The target is a carboxymuconolactone decarboxylase family protein from Chitiniphilus.

Target sequence: MRRTPTTSFHDAAHDTYQALLATSATLARGVLGPRLIELVNLRISQINGCAYCVDMHARDLLAQGCDWQWVNSVVTWHEVDFYTEAERAALGWAEAVTTLARHGRDDAYAALLPHFDERARAELTFVAAVMNTWNRMAITLESQVARAPELPRPAR

Starting minibinder sequence: DDDLASLGPYSLELRLIDVIDDLERDDAAVARLSDDILEAIIQLADRERRYGYAPPAFGRKLERFARRAERVLEARR

Nothing was measured in the lab, so every structure and outcome here is a computed prediction.

## Mutant 1: Gln43Asn + Tyr51Leu

Both replacements fell in the binder's third helix, where Gln43 had no steady contact and Tyr51 lay against the target's Arg59 and Ala148. The predicted verdict was destabilizing for binding, and the starting design remained the running best. The mutant could not be placed confidently on the target. Leucine lacks a flat ring to lay along an arginine, a plausible cost, though the two effects could not be separated here.

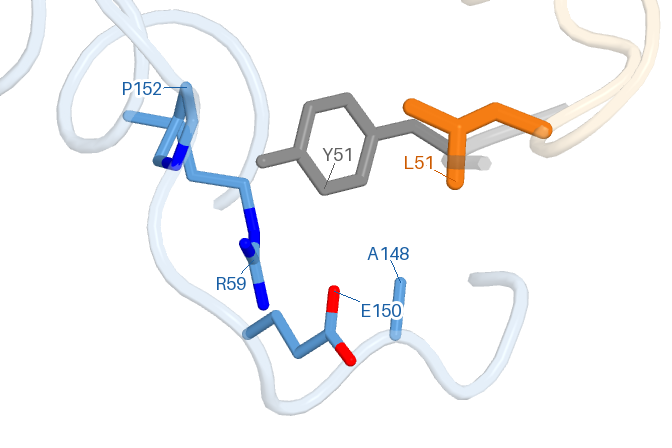
Tyr51Leu near the target's Arg59, Ala148, Glu150 and Pro152, with the old side chain gray, the new one orange and target residues blue. In every panel, a dashed line is a polar contact in that particular model; the text counts only contacts that most of the models share.

## Mutant 2: Leu14Phe

Leu14, in the binder's first helix, nestled against the target's Leu21, Ser24, Ala25 and Ala28. If tested, Leu14Phe would be expected to finish far behind the running best. No reliable bound arrangement emerged. Phenylalanine is also hydrophobic, so the likely problem was shape: a rigid ring may not fit where a branched leucine did.

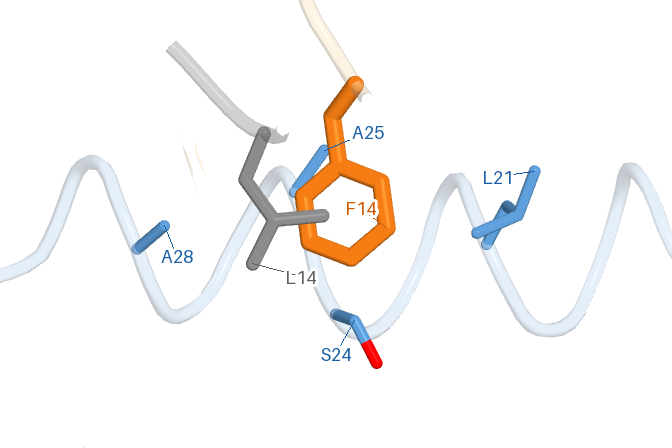
Leu14Phe beside the target's Leu21, Ser24, Ala25 and Ala28.

## Mutant 3: Leu14Val + Tyr53His

Leu14 was changed again, along with the binder's loop residue Tyr53, which rested on the target's Tyr52 and Met56 and hydrogen-bonded to Asp55. Its backbone also bonded to Tyr52. This mutant was predicted to bind much less strongly, and its position on the target was uncertain. Valine may have been too short for the Leu21 patch, and histidine cannot match tyrosine's reach. Either could explain the loss.

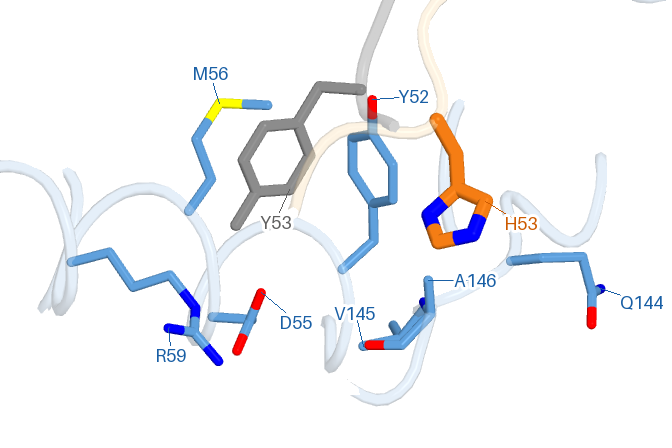
Tyr53His, with the mutant laid onto the earlier design's pose, near the target's Tyr52, Asp55, Met56 and Arg59.

## Mutant 4: Ser6Leu + Arg47Gln

Ser6, in the binder's opening loop, grazed the target's Ala63, Gln64 and Ala155, while Arg47 in the third helix just reached Ala63. The pair weakened predicted binding, and no trustworthy complex was obtained. Such light original contacts did not explain the decline.

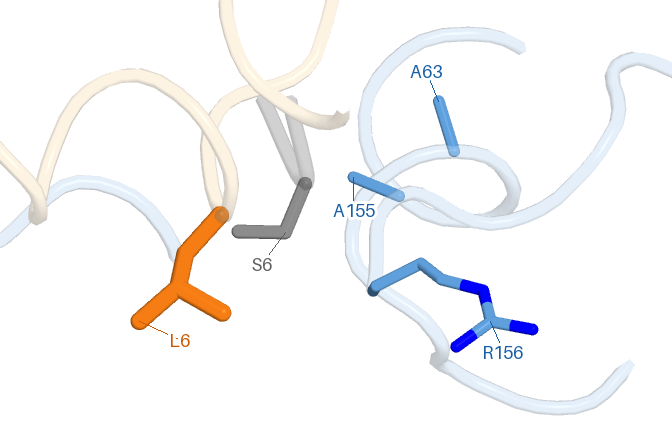
Ser6Leu near the target's Ala63, Ala155 and Arg156.

## Mutant 5: Tyr10Met + Tyr53Pro

Tyr10, in the binder's first helix, pressed against the target's Glu38, Met56 and His57, with a backbone hydrogen bond to Asp60. Tyr53 occupied its site by the target's Tyr52, Asp55 and Met56. These replacements greatly weakened modelled binding and left the docking unresolved. Both aromatic rings beside the target's Met56 were gone, and proline also restricts the backbone and lacks an amide hydrogen. The blame could not be divided.

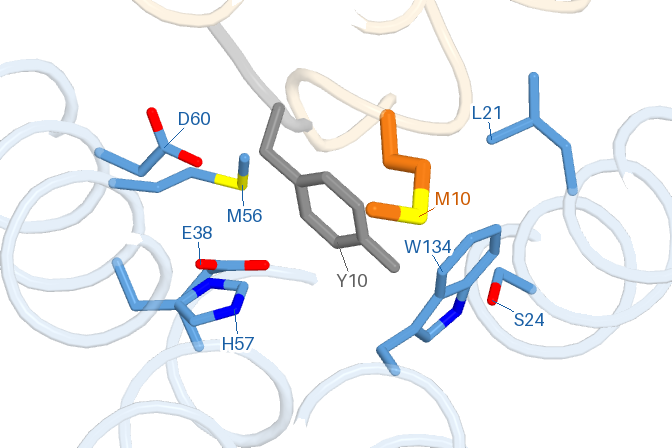
Tyr10Met among the target's Glu38, Met56, His57, Asp60 and Trp134.

## Mutant 6: Glu13Arg + Ala57Ser

Glu13, in the binder's first helix, brushed the target's Tyr17 and Leu21. Ala57, in the fourth helix, had no consistent partner. The computed verdict was stabilizing for binding, and this mutant became the running best.

Arg13 hydrogen-bonded to the target's Tyr17, and Ser57 came lightly against its Asp11. Elsewhere, the binder's Asp3 gained a salt bridge to the target's Arg156, and Tyr10 added packing on Asp60. Arginine's reach and serine's hydroxyl may both have suited these polar neighbors, but neither was tried alone.

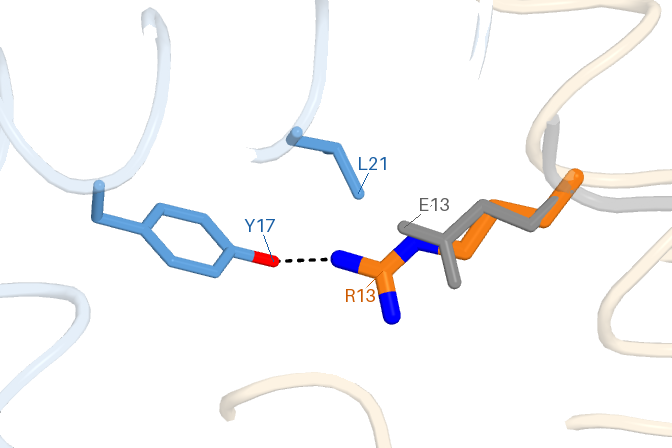
Glu13Arg beside the target's Tyr17 and Leu21.

## Mutant 7: Pro9Lys + Pro55Phe

The binder's Pro9, in the first helix, sat against the target's Asp60, and its loop residue Pro55 against the target's His10. In a test, the mutant would be expected to fall well behind the running best. It had no dependable placement. Prolines offer compact packing surfaces and hold the backbone in shape, and larger, more flexible residues may have sacrificed both benefits.

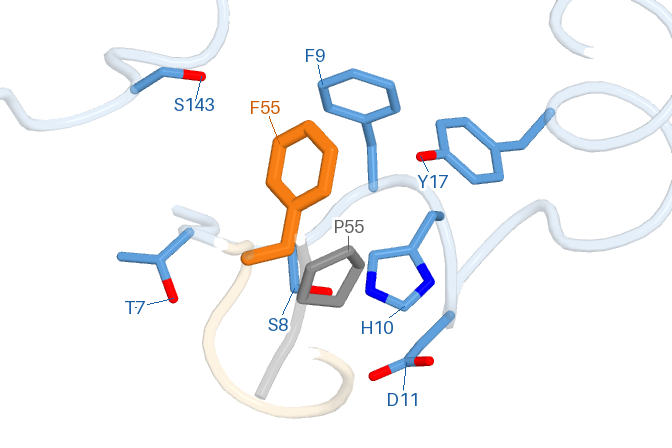
Pro55Phe near the target's Ser8, Phe9, His10 and Asp11.

## Mutant 8: Ala5Trp

Ala5, in the binder's opening loop, made only glancing contact with the target's Ala155 and Arg156. The Ala5Trp mutant was predicted to bind far less strongly, with no convincing bound structure. The large indole may have crowded the target's tail or disturbed the loop. A light contact does not guarantee spare room.

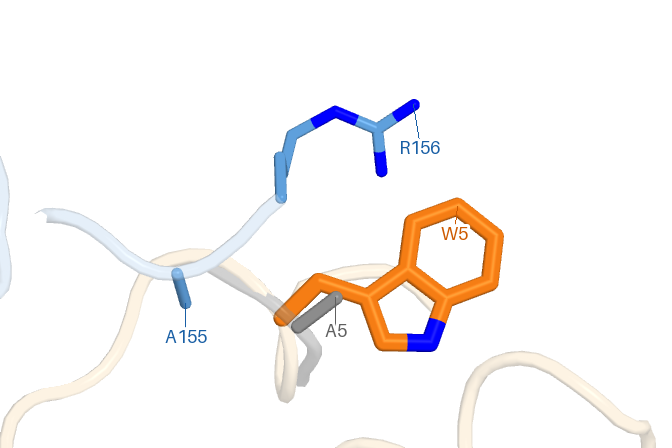
Ala5Trp beside the target's Ala155 and Arg156.

## Mutant 9: Tyr10Arg

The binder's Tyr10 now lay against the target's Glu38, Met56, His57 and Asp60, retaining its backbone bond to Asp60. Tyr10Arg sharply weakened predicted binding, and the binder could not be positioned with confidence. Two nearby acids might seem to invite arginine, but the site probably depended more on a ring fitting against Met56 and His57. That reading also fitted the earlier mutant carrying methionine here.

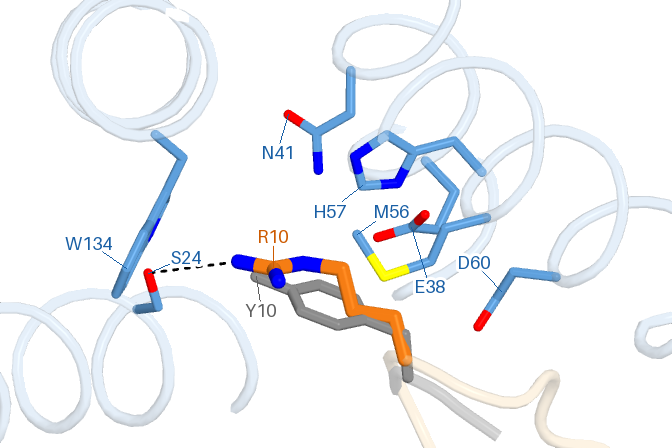
Tyr10Arg among the target's Glu38, Asn41, Met56, His57, Asp60 and Trp134.

## Mutant 10: Ala31Arg + Gln43Asn

Ala31, in the binder's second helix, had no lasting target contact, and Gln43 only skimmed the target's Ala155. Together the replacements greatly weakened computed binding, leaving the complex uncertain. The contacts offered no explanation. Asparagine favors helices less than glutamine and appeared here in two losing mutants, but always with another replacement.

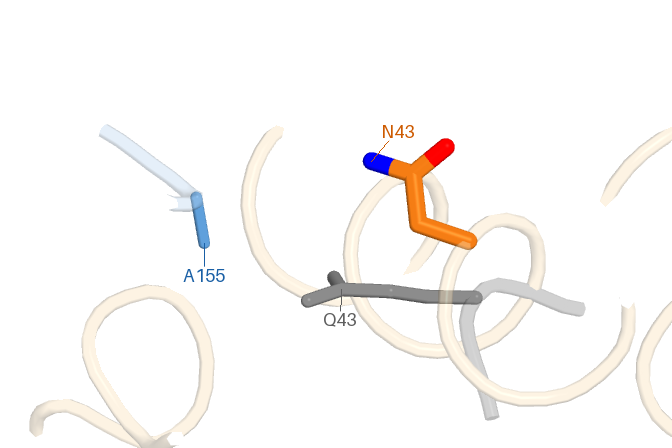
Gln43Asn near the target's Ala155.

## Mutant 11: Ile17Val + Arg47Trp

Ile17, in the binder's first helix, rested on the target's Leu21 and Ala25, while Arg47 now grazed Ala155. The predicted verdict was strongly stabilizing for binding, and both replacements joined the running best.

Val17 kept both contacts despite having one carbon fewer, and Trp47 settled against the target's Ala63. The binder's Asp3 lost its salt bridge to Arg156, which therefore seemed dispensable. Covering an alanine with a broad nonpolar ring was a plausible source of the gain, although a better fit by valine could also have contributed.

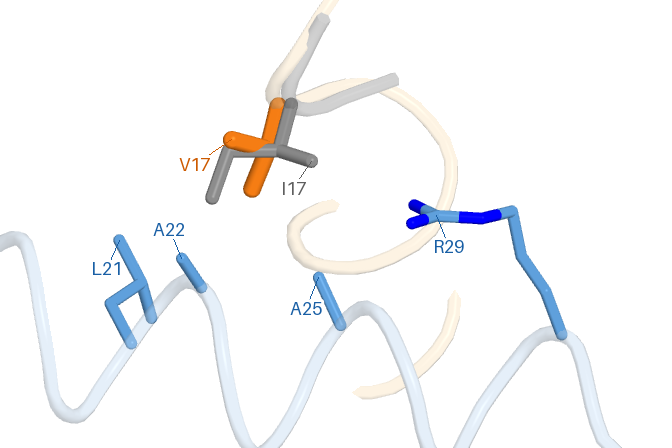
Ile17Val beside the target's Leu21, Ala22, Ala25 and Arg29.

## Mutant 12: Tyr51Leu

The binder's Tyr51, still against the target's Arg59 and Ala148, was now replaced on its own. If tested, Tyr51Leu would be expected to trail the running best by a wide margin.

Leu51 touched the same two residues, but the binder's Leu14 and Val17 both lost the target's Ala25, and Trp47 lost Ala63. The tyrosine ring probably helped set the angle of the whole binder. Keeping a residue's own partners did not preserve contacts farther away.

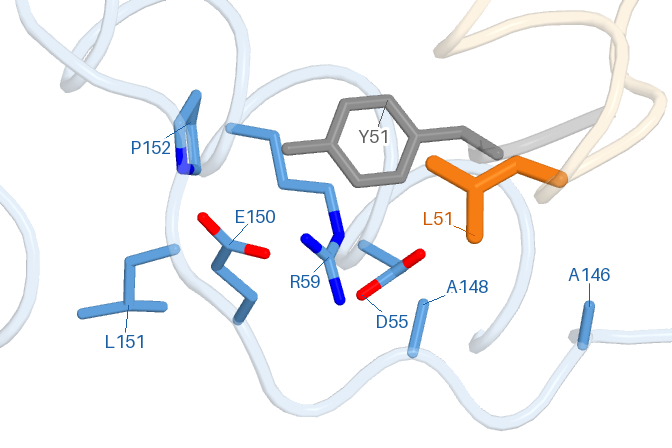
Tyr51Leu near the target's Asp55, Arg59, Ala148, Glu150 and Pro152.

## Mutant 13: Leu7Val + Asp18Met

The binder's loop residue Leu7 leaned on the target's Pro34, and Asp18 in the first helix formed a salt bridge with the target's Arg29. This mutant was predicted to bind much less strongly.

Val7 made no steady contact, and Met18 lay on the target's Leu21 and Ala22 instead. The binder's Ser11 lost both hydrogen bonds to Asp60, and Leu14 lost Ala28. New contacts from the binder's Pro9, Trp47 and Tyr51, to Ala63, Arg59 and the Glu150 backbone respectively, did not compensate. Shortening one anchor and removing the other's charge probably let the first helix shift.

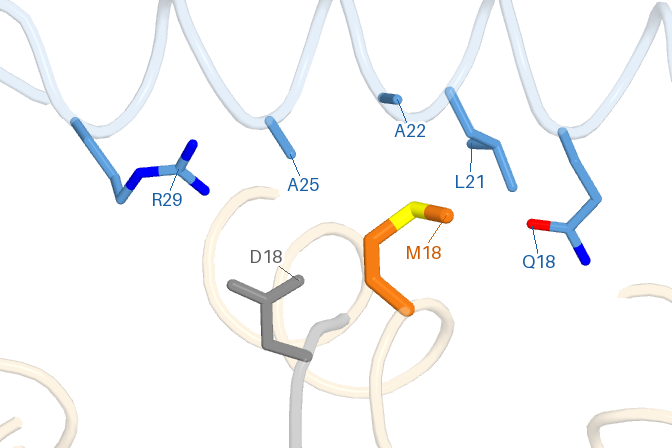
Asp18Met near the target's Gln18, Leu21, Ala22, Ala25 and Arg29.

## Mutant 14: Asp27Pro

Asp27 sat in the binder's second helix without a regular target partner. Asp27Pro strengthened predicted binding and was carried into the running best. Pro27 had no such partner either, so contacts did not explain the gain. Proline may have stiffened the local backbone in a useful shape.

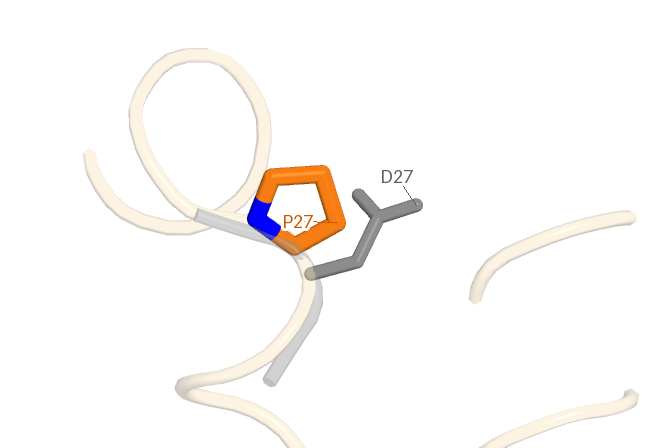
Asp27Pro, with no target residue close enough to be drawn.

## Mutant 15: Gly8Ala

Gly8, in the loop leading into the binder's first helix, lightly touched the target's Asp60, Ala63 and Gln64. Adding a methyl group here greatly weakened modelled binding.

Ala8 packed against Asp60 and Ala63, and the binder's Tyr10 regained packing on Asp60. However, the binder's Leu7 left the target's Pro34, Ser11 lost its backbone bond to Asp60, and Asp18 lost its salt bridge to Arg29. Glycine probably allowed a close approach or a backbone turn that alanine could not reproduce.

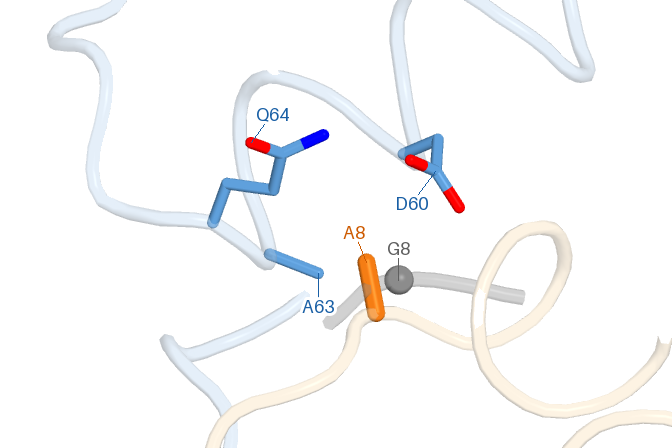
Gly8Ala beside the target's Asp60, Ala63 and Gln64.

## Mutant 16: Tyr51Trp + Tyr53Met

The binder's Tyr51 lay on the target's Arg59 and Ala148. Tyr53 packed against the target's Tyr52, Asp55 and Met56 and hydrogen-bonded to all but Met56, as well as to Arg59. The computed verdict was destabilizing for binding, so the running best stood.

Trp51 kept both partners and added the target's Pro152. Met53 retained the backbone bond to Tyr52 and touched Met56 and Arg59, but the hydrogen bonds to Asp55 and Arg59 vanished. Losing tyrosine's ring and hydroxyl at position 53 was a likely cost, though tryptophan's own effect remained unknown.

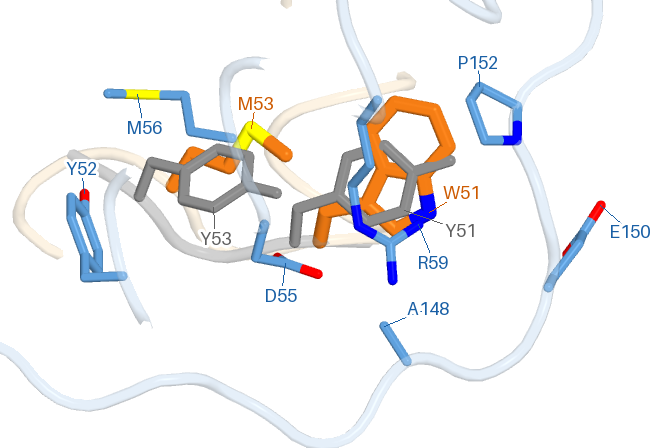
Tyr51Trp + Tyr53Met near the target's Tyr52, Asp55, Met56, Arg59, Ala148 and Pro152.

## The overall best design

Mutant 14 was the best overall, carrying Glu13Arg + Ile17Val + Asp27Pro + Arg47Trp + Ala57Ser. It was predicted to bind far better than the starting design, with a confidently modelled interface. The binder's Ser57 now hydrogen-bonded to the target's Asp11, while Arg13's earlier bond to Tyr17 was no longer among the steady contacts.

Final sequence: DDDLASLGPYSLRLRLVDVIDDLERDPAAVARLSDDILEAIIQLADWERRYGYAPPSFGRKLERFARRAERVLEARR

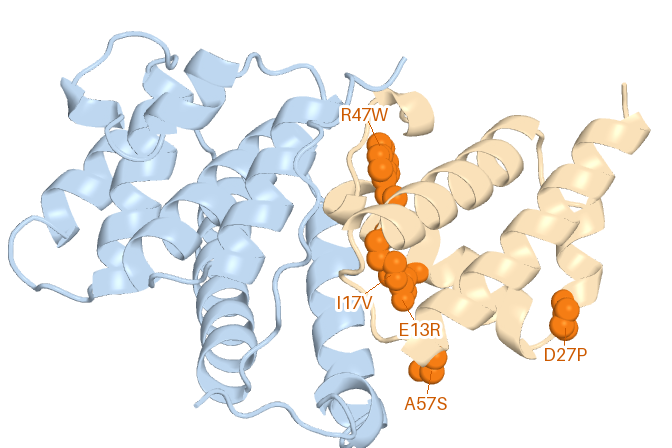
The whole final complex, with the target pale blue, the binder pale orange and side chains that differ from the start as orange spheres.

## What the target wants from a binder

Along the binder's first helix, the predictions favored an aromatic Tyr10 against the target's Met56 and His57, and aliphatic Leu14 and Val17 on the patch around Leu21 and Ala25. Polar anchors accompanied them: Ser11 bonded to the target's Asp60, and acidic Asp18 paired with its Arg29. The preceding loop did best with Leu7 reaching the target's Pro34 and no side chain at position 8.

Elsewhere, they favored the binder's Tyr51 ring against the target's Arg59 and Ala148, and Tyr53 for both packing and hydrogen bonds around Asp55. Bulky Trp47 over the target's Ala63, Arg13 and small, polar Ser57 came from successful pairs, so their individual worth was uncertain. Pro27 helped by itself, without a steady contact.

The predictions argued against bulk at binder positions 5 and 8, a ring at 14, arginine at 10 and leucine at 51. Replacing Tyr53, or Pro9 and Pro55, also fared poorly, though only in pairs. Above all, they favored preserving the fit of the whole interface, since new local contacts repeatedly failed to make up for anchors lost elsewhere.